# A nanobody against an Acidipropionibacterium DUF3263 protein

The site on this DUF3263 domain-containing protein from Acidipropionibacterium posed a mixed chemical problem. Its helices and loops set aliphatic side chains among aspartates and arginines, so a binder had to meet nonpolar surface while accommodating charges of both signs.

Target sequence: MMTDASQQHPDDDLASSDAALLEMEEDWQLGRITGDKEALIRDRLGISSPRYHQRLNELLDDPAAAAHSPALIGRLRRVRDQRRAARSADRLE

Starting nanobody: QLQLVESGGGLVQAGGSMRLSCAASRNIIEYEMGWHRQAPGKQRELVAKILGRRTNYADSVKGRFTISRDNTKNTVYLQMNSLKVEDTAVYYCAAREFGSKERYWGQGTQVTVSS

Co-folded model of the target and the binder:
Amino acid sequence: MMTDASQQHPDDDLASSDAALLEMEEDWQLGRITGDKEALIRDRLGISSPRYHQRLNELLDDPAAAAHSPALIGRLRRVRDQRRAARSADRLE
Amino acid sequence: QLQLVESGGGLVQAGGSMRLSCAASRNIIEYEMGWHRQAPGKQRELVAKILGRRTNYADSVKGRFTISRDNTKNTVYLQMNSLKVEDTAVYYCAAREFGSKERYWGQGTQVTVSS
């Protein structure tokens, strides 16, 4: 697949490494890539799994990330909100 | 601060080969590294980039140029084969830390391809 080497995008506010991270996460969640996720993260992005997941969490609230990967970000935000709501309900004791 | 120093440019005949090097002042393992070029009167354009083991190339150089890195030497290379007059430009090494919009640039090295 050829990259857009001469292309200027409206989402240039999103770092290209962050775009690559979001694209990898979407491929992973859709089952387009499988196997050892930690090794794939290192191979495709050059970073550790903890840094990957920390950055992904930061991107959930980044408008540029939502513009880049609206379906992924929307779904991940909903999962986070459901977990937060469930956690609040459990704290009745 | 990251410093980048390019070397290896010069004059070469069309059809020839040339290898550019970019030495970084510190560890680059978690950086996206790249080569850009700017011909007279044109905008600077991406030529090749590398993040982890992923590589990406401009259509105009695919199959002729190869980007690579040696993290133990903090160095990035651009092997340029089958050079064309259209490849004449100043070539710049670029680096971007993961998640950062800040890009560091080298000083550039001239590549001139004569017919």
């Amino acid at each position: 697949m050829m990259t857009d080497a001469s292309q200027q995008h409206p989402d240039d506010d999103l770092a290209s490494s962050d775009a690559a991270l979001l694209e990898m996460e979407e491929d992973w969640q859709l089952g387009r890539i499988t196997g050892d996720k930690e090794a794939l993260i290192r191979d495709r992005l050059g970073i550790s799994s903890p840094r990957y997941h920390q950055r992904l969490n930061e991107l959930l609230d980044d408008p540029a990330a939502a513009a880049h990967s609206p379906a992924l970000i929307g779904r991940l935000r909903r999962v986070r909100d459901q977990r937060r709501a469930a956690r609040s309900a459990d704290r009745l004791e | 601060q990251l410093q980048l120093v390019e070397s290896g440019g010069g004059l070469v005949q069309a059809g020839g080969s040339m290898r550019l090097s970019c030495a970084a002042s510190r560890n680059i393992i978690e950086y996206e590294m790249g080569w850009h070029r700017q011909a007279p009167g044109k905008q600077r354009e991406l030529v090749a980039k590398i993040l982890g083991r992923r590589t990406n190339y401009a259509d105009s150089v695919k199959g002729r140029f190869t980007i690579s890195r040696d993290n133990t030497k903090n160095t990035v290379y651009l092997q340029m084969n089958s050079l064309k007059v259209e490849d004449t430009a100043v070539y710049y090494c670029a680096a971007r830390e993961f998640g950062s919009k800040e890009r560091y640039w080298g000083q550039g090295t001239q590549v001139t391809v004569s017919s």

Structures and changes in binding all came from a prediction model, and none was measured experimentally. Residues are numbered sequentially along each chain, without an antibody scheme. Each nanobody mutant was compared with the template, the best design up to that point.

## CDR3 at positions 101 and 98

K101N replaced a CDR3 lysine that lay against target D13 and hydrogen-bonded to its backbone. Predicted binding was much weaker, and the nanobody could not be placed with confidence. Asparagine may have been too short to reach that backbone, and it removed a positive charge from beside an acidic stretch.

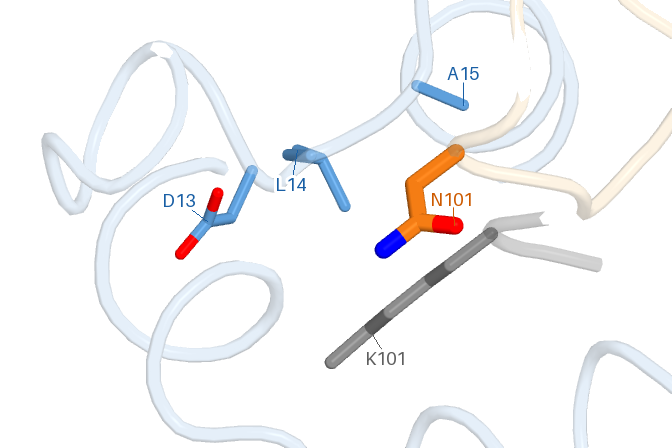
K101N near target D13, L14 and A15, with the old side chain gray, the new one orange and target residues blue. Here and below, any dashes link polar atoms that lie close in one sampled model; the description keeps to bonds found in a majority of the models.

F98, also in CDR3, rested on target S17, L21, L45 and I47, with a backbone hydrogen bond to R51. The F98R mutant came out far behind in the prediction, with no reliable pose. Placing a charged guanidinium against mostly aliphatic residues probably carried a heavy desolvation cost.

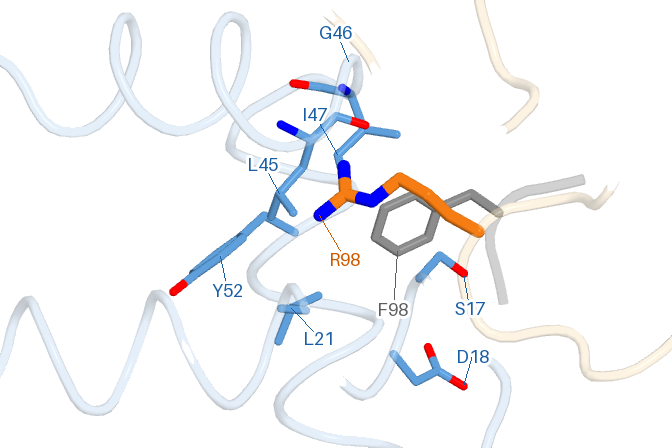
F98R overlaid on the template's pose, with target S17, L21, L45 and I47.

F98V offered the same patch a small, branched hydrophobe. It was strongly disfavored by the calculation, and its docking was uncertain. Nonpolar character alone was apparently insufficient, perhaps because valine could not span the surface that the ring had covered.

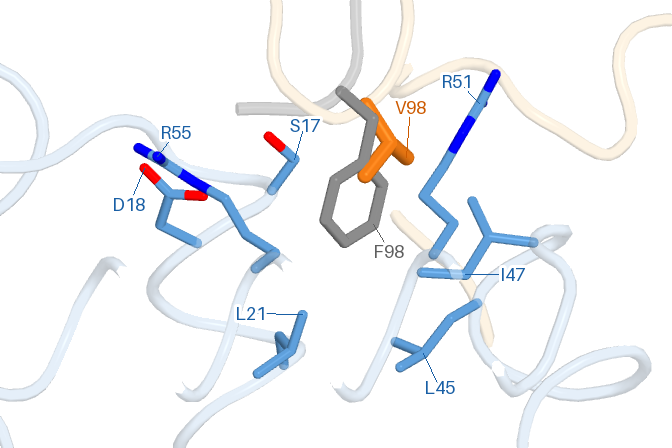
F98V among target S17, L21, L45 and I47.

## CDR2 and the helix bearing target D43

R53K changed a CDR2 arginine that engaged target D43 through packing, a salt bridge and a hydrogen bond between the backbones. Predicted binding was stronger, and this mutant became the template. Lysine kept all of those interactions, so the contacts did not explain the gain.

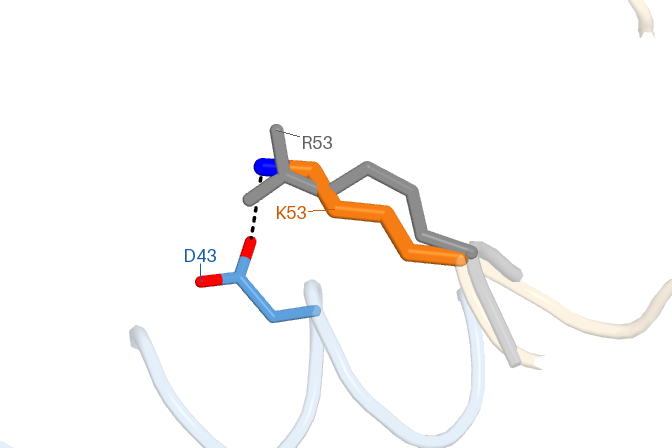
R53K beside target D43.

G52S added a side chain to a CDR2 glycine that only grazed target R42, D43, L45 and G46. The mutant came out behind in the prediction. Serine hydrogen-bonded to the D43 backbone and leaned on L45, while binder K49 gained a hydrogen bond to target S16. However, binder L51 lost its packing on L45, and binder K53 its backbone bond to D43. Making room for serine probably shifted the loop at the expense of more useful contacts.

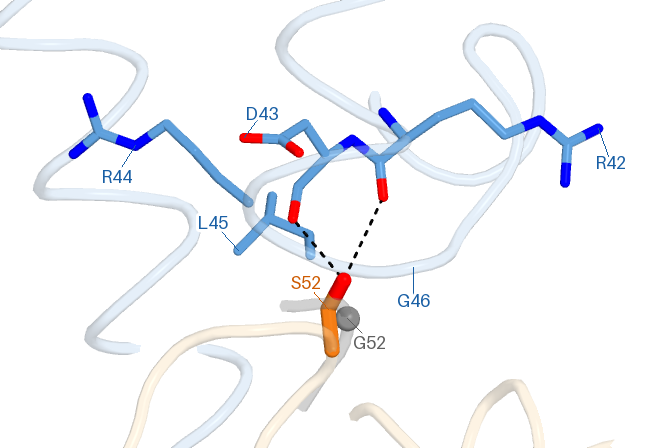
G52S alongside target R42 through G46.

L51F enlarged the CDR2 leucine that sat against target S17 and L45. The substitution was predicted to be severely damaging and yielded no dependable complex. The rigid ring may have been too bulky for a space that accommodated leucine.

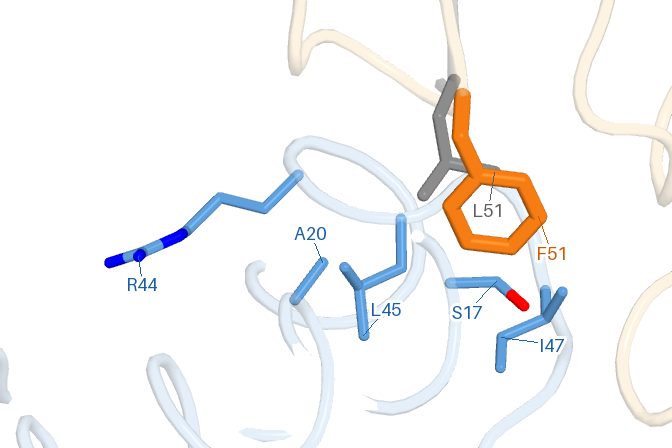
L51F near target S17, A20, R44 and L45.

R54S shortened a CDR2 arginine that lay across target A20 and R44. The calculation favored it, and it joined R53K in the template. Serine traded that packing for a hydrogen bond to the R44 backbone. Relief of repulsion may also have helped, since the two arginines' charges had been close in the starting design.

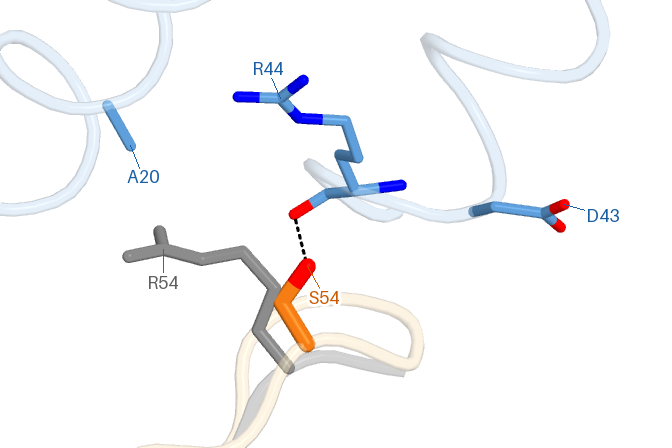
R54S with target A20, D43 and R44.

## The loops facing target S17 and D43

F98L put leucine in place of the CDR3 ring, which still covered target S17, L21, L45 and I47. Predicted binding was far weaker, and no trustworthy pose emerged. Leucine is larger than valine and a natural partner for aliphatic residues, so the result suggested a need for the ring's breadth or flatness.

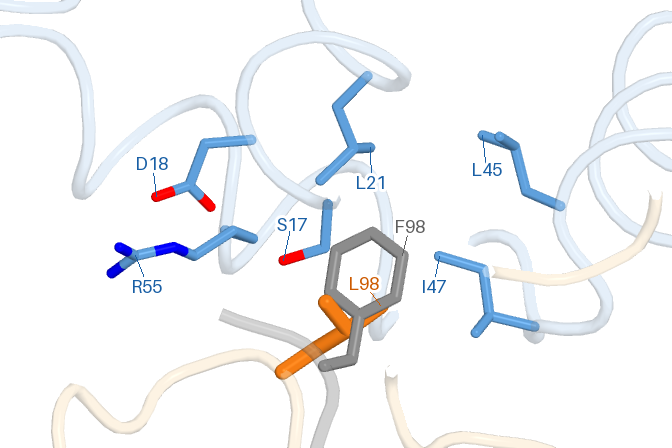
F98L facing target S17, L21, L45 and I47.

G99T altered the adjacent CDR3 glycine, which made a backbone hydrogen bond to target S17. The calculation strongly disfavored the mutant and left its placement unresolved. A β-branched side chain may have crowded the target or prevented a backbone conformation open to glycine.

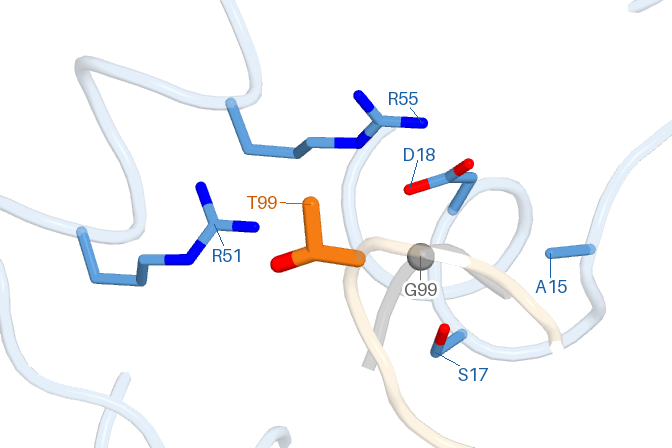
G99T overlaid on the template's pose, near target A15, S17 and D18.

Back in CDR2, K53H exchanged the lysine that held target D43 by packing, a salt bridge and a backbone bond. It was predicted to be tolerated, with essentially no change, and the template kept lysine. Histidine preserved the packing and backbone bond while replacing the salt bridge with a hydrogen bond, suggesting that a full charge was dispensable.

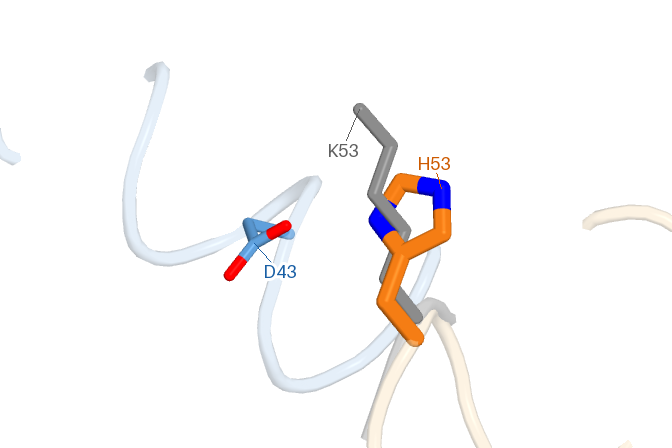
K53H next to target D43.

F98Q brought a neutral, polar side chain to the CDR3 position contacting target S17, L21, L45 and I47. It fell far behind in the prediction, without a well-defined binding mode. The amide was presumably a poor match for this greasy patch, where none of the replacements tried had stood in for phenylalanine.

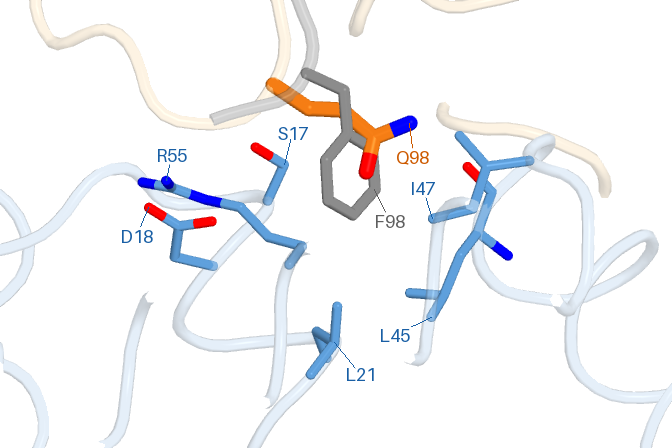
F98Q overlaid on the template's pose, among target S17, L21, L45 and I47.

S100F put a large ring on a CDR3 position that had only brushed target A15 and S17. Predicted binding was about the same, so serine stayed. Phenylalanine made equally marginal contact, which suggested that the position had room to spare but little surface to bury.

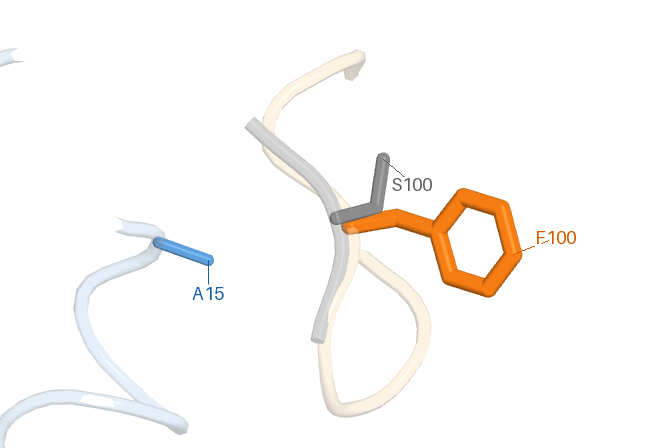
S100F near target A15.

L51P introduced proline where the CDR2 leucine met target S17 and L45. The calculation heavily disfavored it and gave no convincing arrangement of the partners. Proline offers less reach and constrains the backbone. Taken with L51F, this pointed to a position sensitive to shape as well as hydrophobicity.

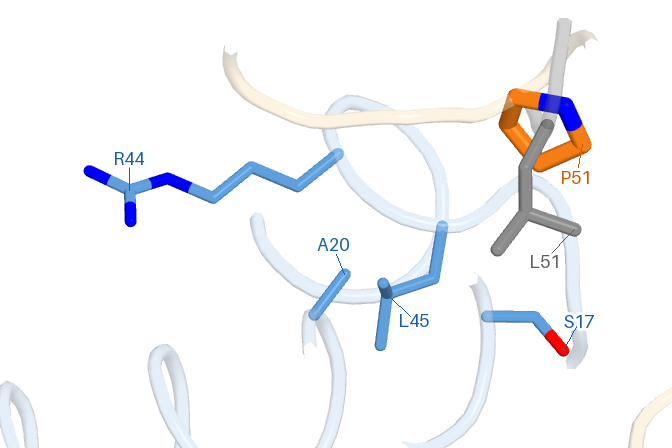
L51P with target S17, A20, R44 and L45.

K49I replaced a CDR2 lysine that made only glancing contact with target S16. Predicted binding was much weaker, and the pose became unreliable. So slight a contact did not account for the loss, although lysine might have supported the binding loops or suited their polar surroundings.

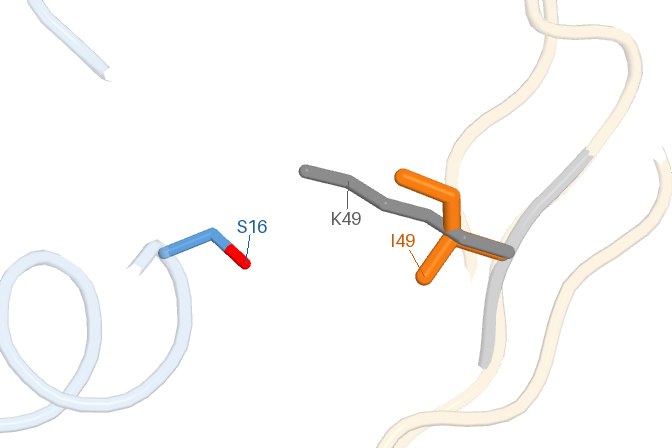
K49I overlaid on the template's pose, beside target S16.

K53T substituted a short, branched residue for the CDR2 lysine that was packed, salt-bridged and backbone-bonded to target D43. It was predicted to be damaging. Threonine retained the bond between the backbones and added a hydrogen bond to the D43 main chain, but lost the packing and salt bridge. Since histidine had managed without the bridge, lost packing seemed the likelier cause.

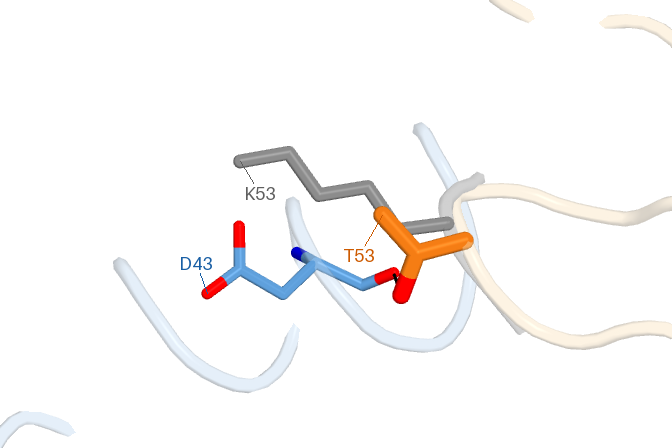
K53T against target D43.

## The base of CDR3

R103P placed proline at a CDR3 position where arginine had no persistent contact with the target. The mutant came out ahead in the prediction and became the template. Proline made no lasting contact either, and binder R96 lost a hydrogen bond to target S16, so the contacts left the gain unexplained. One possibility was that proline restricted the loop to a more suitable shape.

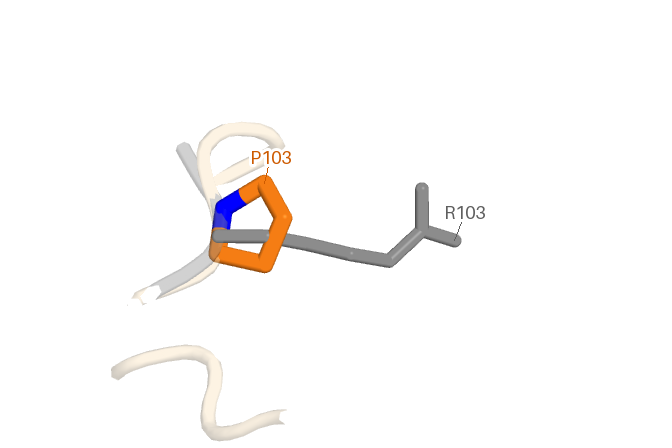
R103P, with no target residue close enough to be drawn.

## What this target wants from a binder

The best design was R53K/R54S/R103P, which had a confidently modelled interface and much stronger predicted binding than the starting nanobody.

Final sequence: QLQLVESGGGLVQAGGSMRLSCAASRNIIEYEMGWHRQAPGKQRELVAKILGKSTNYADSVKGRFTISRDNTKNTVYLQMNSLKVEDTAVYYCAAREFGSKEPYWGQGTQVTVSS

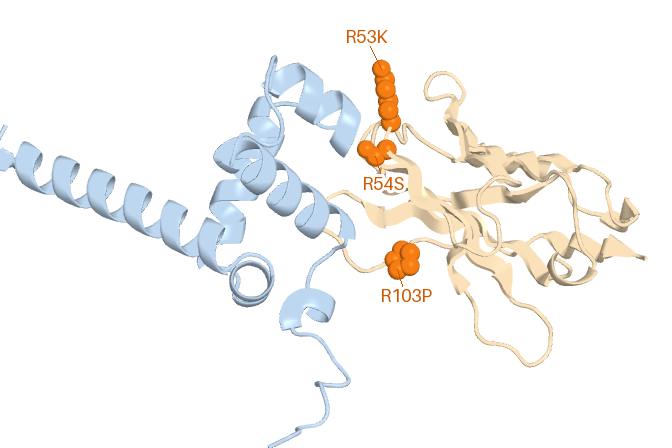
The final complex, with the target pale blue, the binder pale orange and the side chains of R53K/R54S/R103P as orange spheres.

The predictions favored a closely fitted hydrophobic center, with binder F98 spread over target S17, L21, L45 and I47, and binder L51 against S17 and L45. Around it, they favored glycine at 99 for its backbone bond to target S17, and lysine at 101 reaching target D13, L14 and A15. Binder E30 formed a salt bridge with target R51 and binder E32 a hydrogen bond with target S16, though neither was varied.

In CDR2, the calculation preferred glycine at 52, lysine or histidine at 53 to lie against target D43, and serine over arginine at 54 beside target R44. It also favored lysine at 49 and proline at 103, despite their having little or no direct contact.

The changes to avoid, by these predictions, were smaller aliphatic, polar or charged residues at 98, phenylalanine or proline at 51, added side chains at 52 or 99, isoleucine at 49, and short replacements at 53 or 101. Extra aromatic bulk at 100 brought no predicted benefit.